# Nanobody replacements at the surface of a Deinococcus response regulator

The nanobody covered a largely nonpolar surface of a Deinococcus response regulator, formed by a helix near the start of the chain and by a strand end, loop and helix near its end. Every structure and change in binding described here was computed, and none was measured.

Target sequence: MTMYTGTLDAPLRHTPPILLVEDGGAMRTLQRFLLQREGWPLLECRDLADARAVLATTTPALVILDVKLPSGSGLELLPLIDRSRTRVLVMSGAAAEADLAPGVADAFLAKPFELSTFTALIEQLTN

Starting nanobody: QVQLQESGGGLVQAGGSLRLSCAASGNLRGLGVMGWYRQAPGKEREFVAAIFSSGDTMYADSVKGRFTISRDNAKNTVYLQMNSLKPEDTAVYYCASLYQEYWGQGTQVTVSS

Computed backbone of the complex, before any changes:
């Protein structure tokens, strides 16, 4: 489990962290950079086992999860999330969006996405 | 189904400049965000710069003001102009398509003091 703090580009936030569940190297590194620049405390998990462990001991402000992970579907984490305290952003390839049930998450972001769309969604979900 | 080929690396003295190129070929449908990453010996690969289909760019703090990412859509090529190079910029530089997770083979940049 790794805790990250933001950069000097934005004030350091004193809020519960964002939990990022993303396996991929290029995408996860970009997401980390974007979130750190906005001052978010960040926890990163590469697989379902790590994410379950973090959720057992931490209540994030937001969980960003990829539907497809090598260890299974990120949607398997949903029963572990207290939706009264934690918002959920699901990220997926365009083809998978059509199969998601209404209300599965607080927001959905299809890949590919624009930087402004990503940052606006994070702000919306955390305020 | 996408191949990324970097070029332009080499040996340069501190304060010098290099321009890296990343040519993309194959099924280019859906390429939205392209980026440059680097990996120095004994370190994890780190983000350097990205360019979005909108033309928006973003840079790691360590390179902001010295490096410029750009894109020539007609040539399906992404560039990284690297100015005011420092020894700590020494690394293998990788081009990537961020949504599809395609990676190039890398090009070595070595900055001597």
């Amino acid at each position: 489990m790794t805790m990250y703090t933001g950069t000097l580009d934005a004030p350091l936030r004193h809020t519960p962290p964002i939990l990022l569940v993303e396996d991929g190297g290029a995408m996860r590194t970009l997401q980390r950079f974007l979130l750190q620049r906005e001052g978010w405390p960040l926890l990163e998990c590469r697989d379902l086992a790590d994410a379950r462990a973090v959720l057992a001991t931490t209540t994030p402000a937001l969980v960003i999860l990829d539907v497809k992970l090598p260890s299974g579907s990120g949607l398997e984490l949903l029963p572990l999330i207290d939706r009264s305290r934690t918002r959920v952003l699901v990220m997926s390839g365009a083809a998978a969006e059509a199969d998601l049930a209404p209300g599965v998450a607080d927001a959905f972001l299809a890949k590919p996405f624009e930087l402004s769309t990503f940052t606006a969604l994070i702000e919306q979900l955390t305020n | 189904q996408v191949q990324l080929q970097e070029s332009g690396g080499g040996l340069v003295q501190a304060g010098g400049s290099l321009r890296l190129s990343c040519a993309a070929s194959g099924n280019l449908r859906g390429l939205g965000v392209m980026g440059w990453y680097r990996q120095a010996p004994g370190k994890e690969r780190e983000f350097v710069a990205a360019i979005f289909s909108s033309g928006d760019t973003m840079y790691a703090d360590s390179v902001k003001g010295r490096f410029t990412i750009s894109r020539d859509n007609a040539k399906n090529t992404v560039y990284l102009q690297m100015n005011s190079l420092k020894p700590e910029d020494t690394a293998v530089y990788y081009c990537a398509s961020l949504y599809q997770e395609y990676w190039g083979q890398g090009t070595q940049v070595t900055v001597s003091s």

Numbering runs sequentially along each chain and follows no antibody scheme. Each variant was made from, and compared with, the running best, initially the starting nanobody. Replacements were carried forward only where stated.

## S53P/L98R/Y99T

In the binder's CDR3, Leu98 lay against target Ala26 and Leu30, while Tyr99 contacted target Met27, Lys111, Pro112 and Phe113. Ser53, in CDR2, had no lasting partner. The predicted effect of replacing all three was negative. No reliable pose emerged; lost nonpolar packing was a plausible cause, but no single replacement could be blamed.

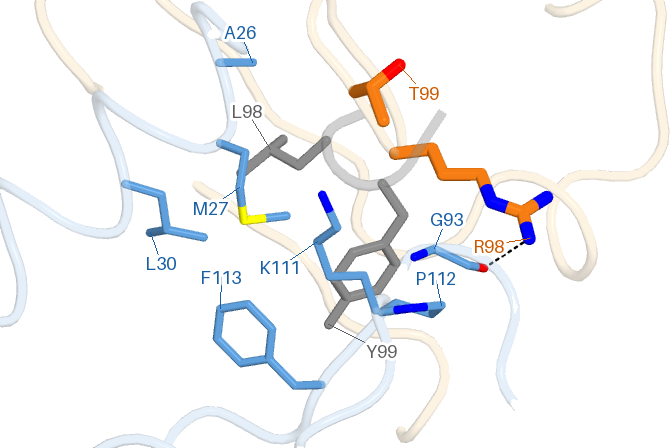
L98R and Y99T near target Ala26, Met27, Leu30 and Phe113, with old side chains gray, new ones orange and target residues blue. Here and below, any dashes link polar atoms that lie close in one sampled model; the description keeps to bonds found in a majority of the models.

## F52L/A96F/Y99A

Along with Tyr99, this variant replaced CDR2 Phe52, which rested on target Leu115, and CDR3 Ala96, which grazed target Ala26. Together they had a negative predicted effect. The complex could not be placed with confidence, although removing aromatic rings from the interface may have contributed.

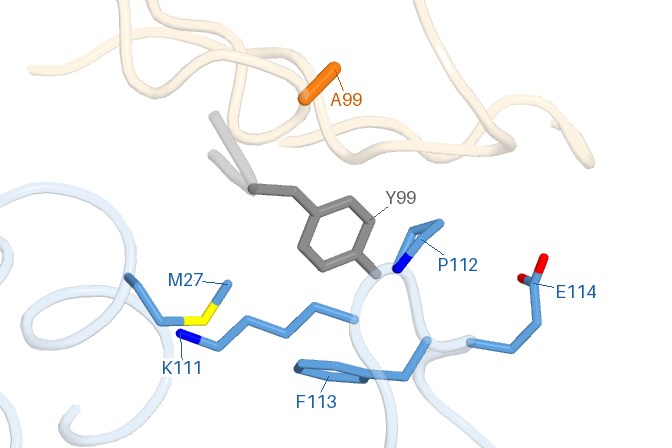
Y99A, laid onto the earlier design's pose, beside target Met27, Pro112 and Phe113.

## A96V

Binder Ala96, in marginal contact with target Ala26, was replaced alone by valine. The predicted effect was neutral. The pose was uncertain, leaving open how the added bulk was accommodated.

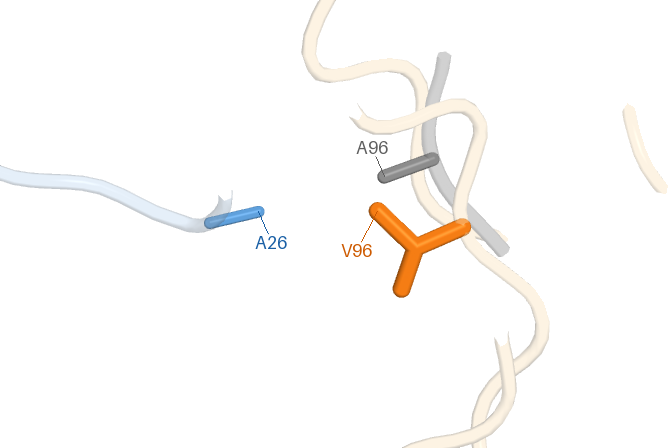
A96V beside target Ala26.

## Y99F

This replacement removed the hydroxyl of binder Tyr99, a residue that both packed against the target and hydrogen-bonded to its Phe113 backbone. The predicted effect was positive, and the variant became the running best. Phe99 lost the hydrogen bond but retained target Met27, Lys111, Pro112 and Phe113 as neighbours. The bond may not have repaid the cost of stripping water from the hydroxyl.

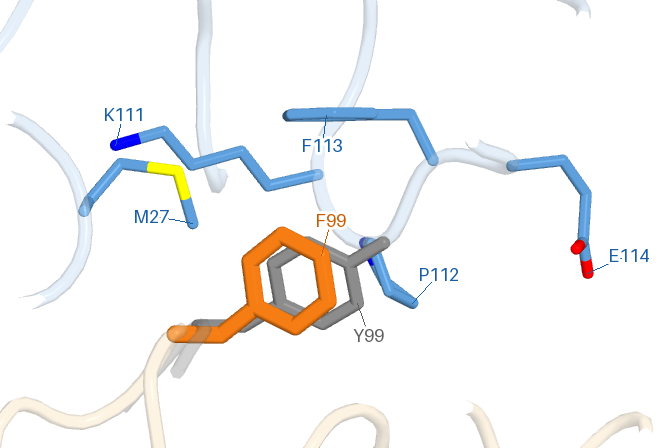
Y99F among target Met27, Lys111, Pro112 and Phe113.

## D56H/T57I/F99N

Binder Asp56 and Thr57, in CDR2, made no persistent target contact, whereas Phe99 occupied the site between target Met27 and Phe113. The predicted effect was strongly negative. No dependable pose was obtained. A small polar asparagine would probably suit that site poorly, but its contribution was not isolated.

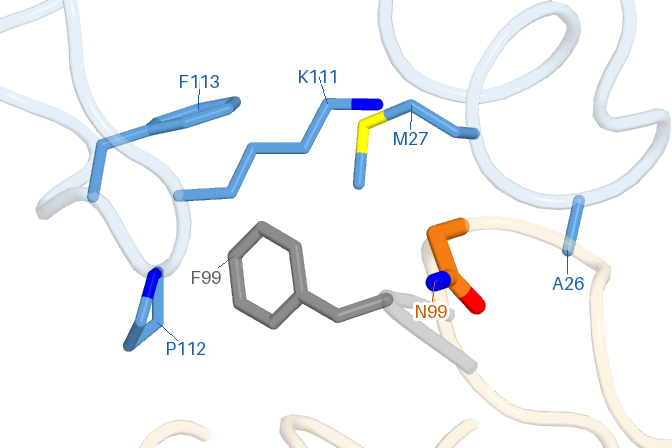
F99N, laid onto the earlier design's pose, near target Met27, Pro112 and Phe113.

## F99L

Only binder Phe99 changed, its ring against target Met27 and Lys111 to Phe113 giving way to leucine. This had a large negative predicted effect. Although the geometry remained unresolved, the result suggested that hydrophobicity alone could not substitute for the ring's size and flat shape.

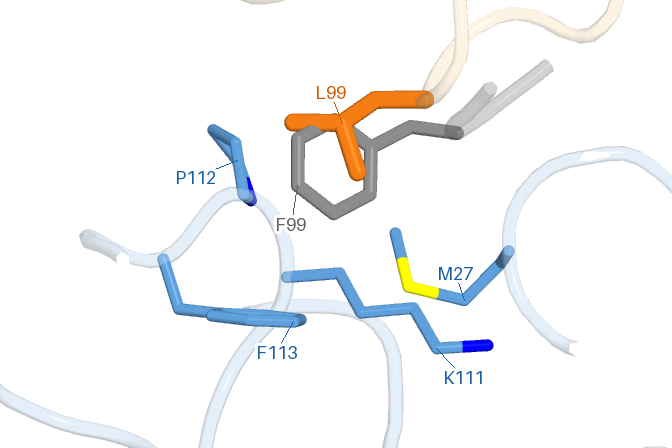
F99L with target Met27, Lys111, Pro112 and Phe113.

## L98I

Binder Leu98, which touched target Ala26 and Leu30, became its isomer isoleucine. The predicted effect was positive, and L98I joined Y99F in the running best. Ile98 kept both neighbours and also reached target Met27, so branching nearer the backbone probably fitted the helix better. Elsewhere, target Glu114 gained packing from binder Phe52 and a hydrogen bond from binder Ser54.

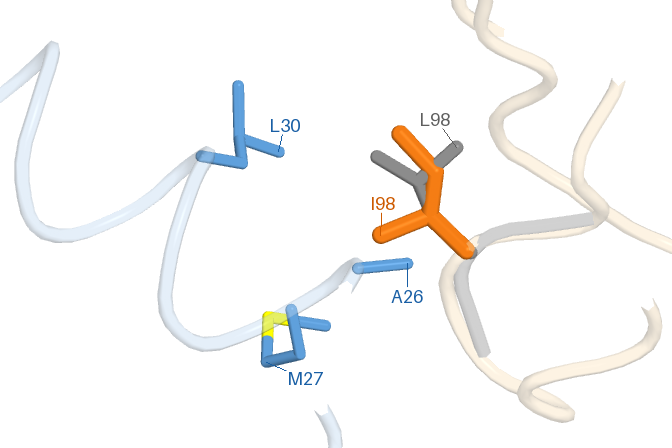
L98I against target Ala26, Met27 and Leu30.

## F99Y

The hydroxyl was restored to binder Phe99, which still lay against target Met27 and Lys111 to Phe113. The predicted effect was negative. The same neighbours remained and the hydrogen bond to the target Phe113 backbone returned, supporting the inference that burying this polar group cost more than its bond supplied.

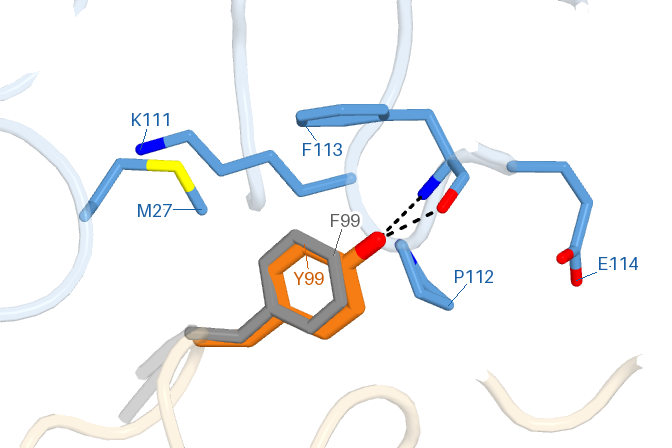
F99Y beside target Met27, Pro112, Phe113 and Glu114.

## M58E

Glutamate replaced CDR2 Met58, which contacted target Tyr4, Leu30, Phe33 and Leu34. Predicted binding was essentially unchanged. Glu58 formed a salt bridge with target Arg37 and lay against Leu34 and Leu115. The new charge pair may have roughly offset the loss of methionine's nonpolar contacts.

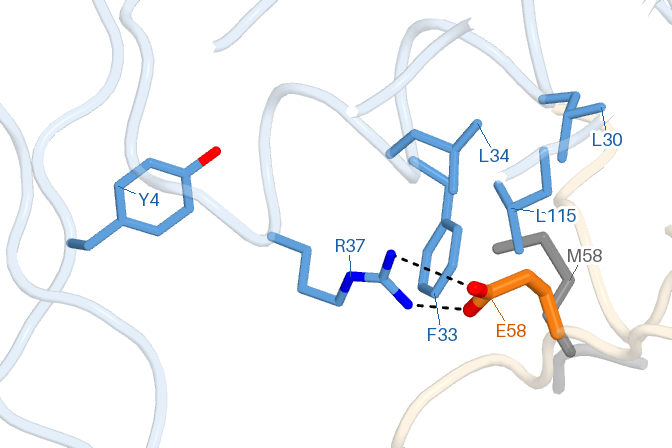
M58E among target Phe33, Leu34, Arg37 and Leu115.

## D56E

Binder Asp56, now touching target Thr2 and close to the similarly charged Glu114, was lengthened to glutamate. The predicted effect was neutral. Glu56 reached target Leu115 but stayed near Glu114, apparently exchanging one contact for another without relieving the repulsion.

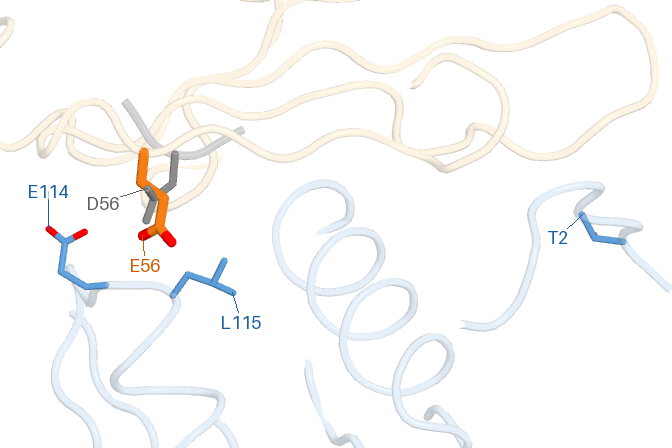
D56E near target Thr2, Glu114 and Leu115.

## G32D

Gly32, in the binder's CDR1, had no consistent target contact before its replacement by aspartate. The variant was predicted to bind about as well as the running best. Asp32 met target Pro112, but a carboxylate probably gains little from touching a nonpolar ring.

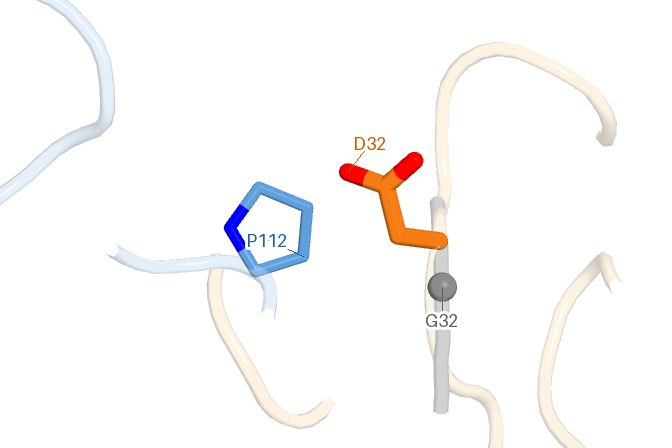
G32D beside target Pro112.

## F99L with Ile98 present

Leucine again replaced binder Phe99 at the site lined by target Met27 and Lys111 to Phe113, this time next to binder Ile98. The predicted effect was strongly negative. Leu99 retained target Met27, Lys111 and Pro112 but lost Phe113, suggesting that a ring was needed to span the site.

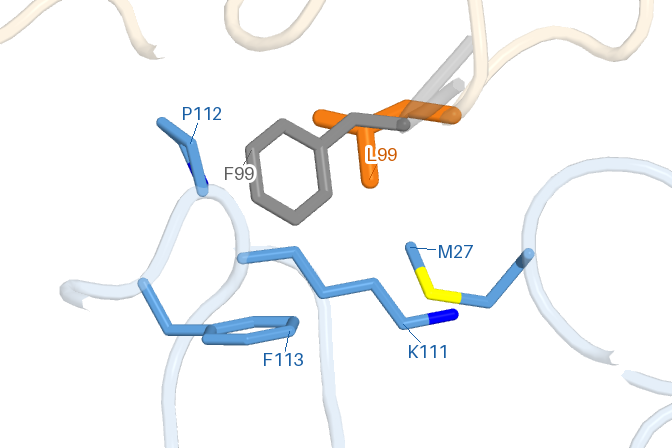
F99L among target Met27, Lys111, Pro112 and Phe113.

## S53R

Binder Ser53, which only brushed target Glu114, became arginine. A neutral effect was predicted. Arg53 made glancing contacts with target Pro112 and Glu114 and formed no salt bridge, so its complementary charge probably remained mostly in solvent.

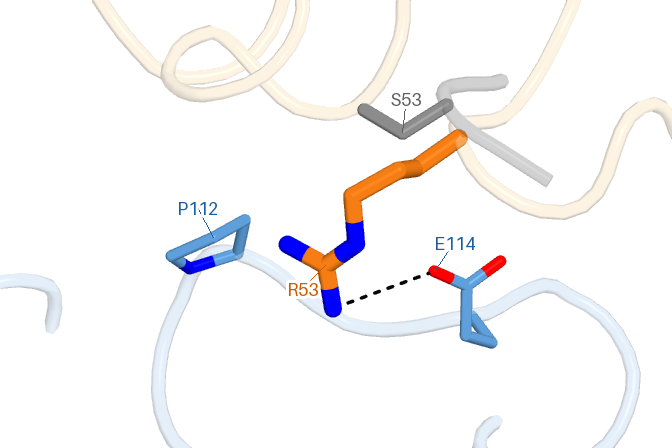
S53R near target Pro112 and Glu114.

## D56T

Threonine removed the charge of binder Asp56, which lay against target Thr2 and near Glu114. The predicted effect was negligible. Thr56 avoided the like-charge pairing but lost target Thr2 and only skimmed Leu115. Either the repulsion was mild or its relief was offset by lost packing.

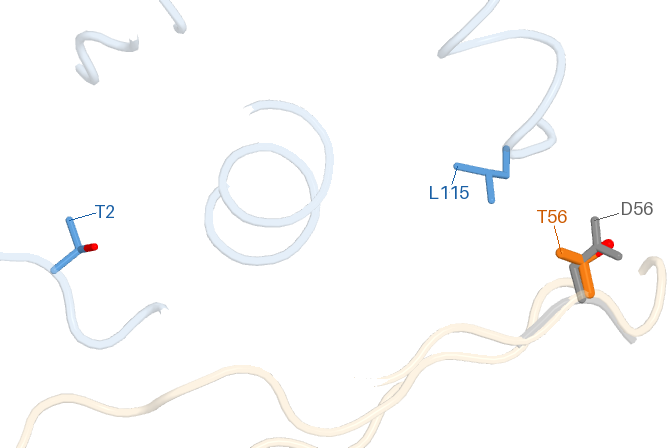
D56T with target Thr2 and Leu115.

## G32D/M58E/E101D

Binder Gly32 lacked a stable partner, and Met58 touched target Tyr4, Leu30, Phe33 and Leu34. CDR3 Glu101 lay along target Gly24 to Ala26, near the acidic Glu22, and hydrogen-bonded to the backbone of Gly25, Ala26 and Met27. The combined predicted effect was positive, and all three replacements entered the running best.

Asp32 touched target Pro112, while Glu58 paired with target Arg37 and contacted Leu115. Asp101 kept the bonds to target Gly25 and Ala26, lost that to Met27, and was no longer near Glu22. Binder Ser54 lost its bond to target Glu114. Because G32D and M58E had each been neutral, reduced repulsion at position 101 was a plausible explanation, but E101D was never tested alone and the replacements may have cooperated.

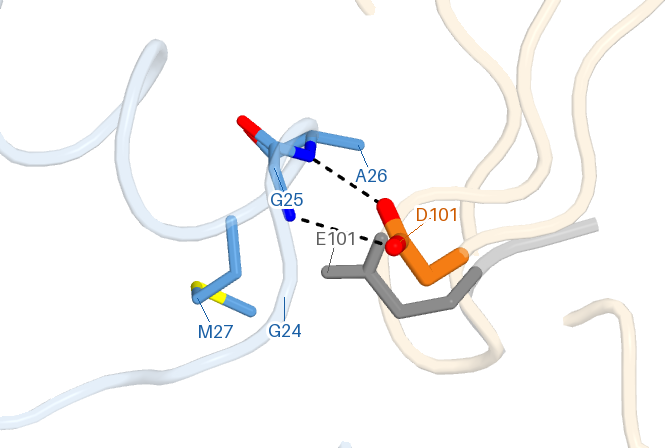
E101D beside target Gly24, Gly25, Ala26 and Met27.

## D56E with Asp32, Glu58 and Asp101 present

Binder Asp56, still near target Glu114 but no longer on Thr2, was again extended to glutamate. The predicted effect was positive, and the variant became the running best. Although still close to Glu114, Glu56 hydrogen-bonded to the backbone of target Leu115 and Ser116 and to the Ser116 side chain. Binder Ser54 gained hydrogen bonds to target Glu114, and binder Glu58 added contact with target Leu34. As D56E had earlier been neutral, the intervening replacements probably helped position the longer side chain.

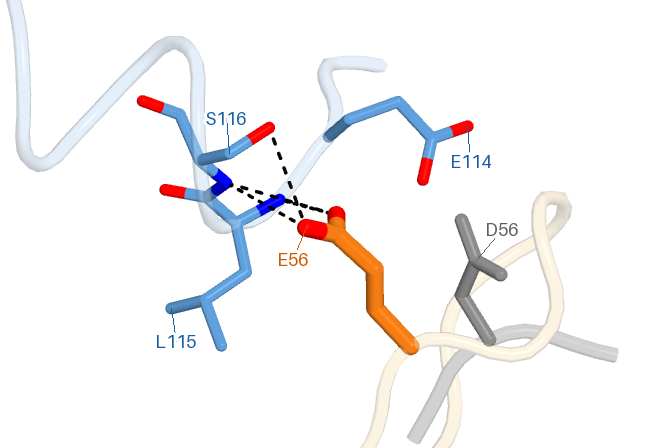
D56E beside target Glu114, Leu115 and Ser116.

## S53T/S54D/F99L

Binder Ser53 lightly touched target Glu114, Ser54 hydrogen-bonded to it, and Phe99 spanned the site from target Met27 to Phe113. Replacing them produced a large negative predicted effect. Leu99 again missed target Phe113, although binder Phe52 now touched it. Asp54 traded hydrogen bonds for like-charge contact with target Glu114, and Thr53 grazed target Pro112. Binder Glu56 also lost its bond to the target Ser116 side chain, and binder Lys64 approached target Arg37. Given its earlier results, F99L could have accounted for much of the loss, but the contributions were not separated.

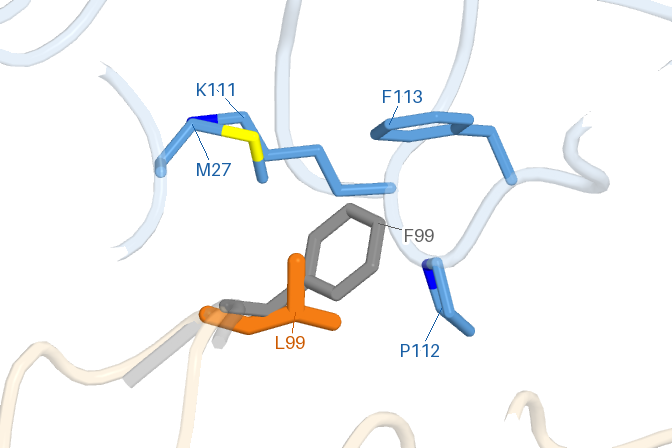
F99L near target Met27, Lys111, Pro112 and Phe113.

## The overall best: G32D/D56E/M58E/L98I/Y99F/E101D

Relative to the starting nanobody, these replacements together had a strongly positive predicted effect, and the interface was modelled with confidence.

Final sequence: QVQLQESGGGLVQAGGSLRLSCAASGNLRGLDVMGWYRQAPGKEREFVAAIFSSGETEYADSVKGRFTISRDNAKNTVYLQMNSLKPEDTAVYYCASIFQDYWGQGTQVTVSS

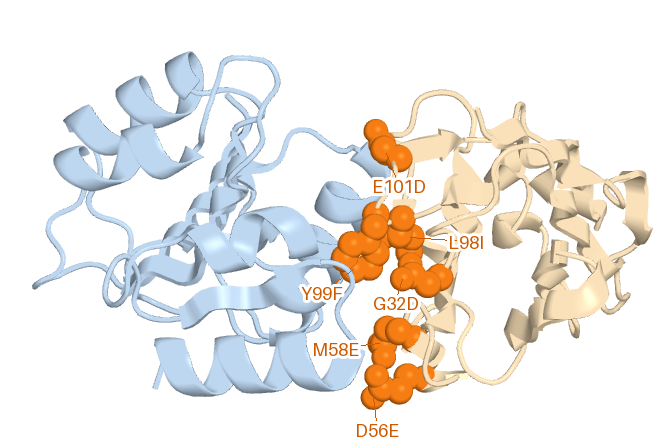
The whole final complex, with the target pale blue, the binder pale orange and side chains that differ from the start as orange spheres.

## What the predictions favored

The predictions favored a closely fitted nonpolar centre. Binder position 99 was best served by phenylalanine spanning target Met27 to Phe113, and position 98 by isoleucine against target Ala26, Met27 and Leu30. Framework Tyr37, Phe47 and Trp103 covered the same helix, though they were never varied, and binder Phe52 lay on target Glu114 and Leu115.

Around this centre, the favored design placed polar side chains within reach of specific partners: Asp101 at the target Gly25 and Ala26 backbone, Glu58 at target Arg37, Glu56 at target Leu115 and Ser116, and Ser54 at target Glu114. The acidic replacements improved predicted binding only in combination, so a neutral result alone did not rule a replacement out.

The predictions argued most clearly against leucine at position 99 and, less strongly, against tyrosine, despite its extra hydrogen bond. Small or polar residues there, arginine at 98 and aspartate at 54 also appeared best avoided, although each was tested only alongside other replacements.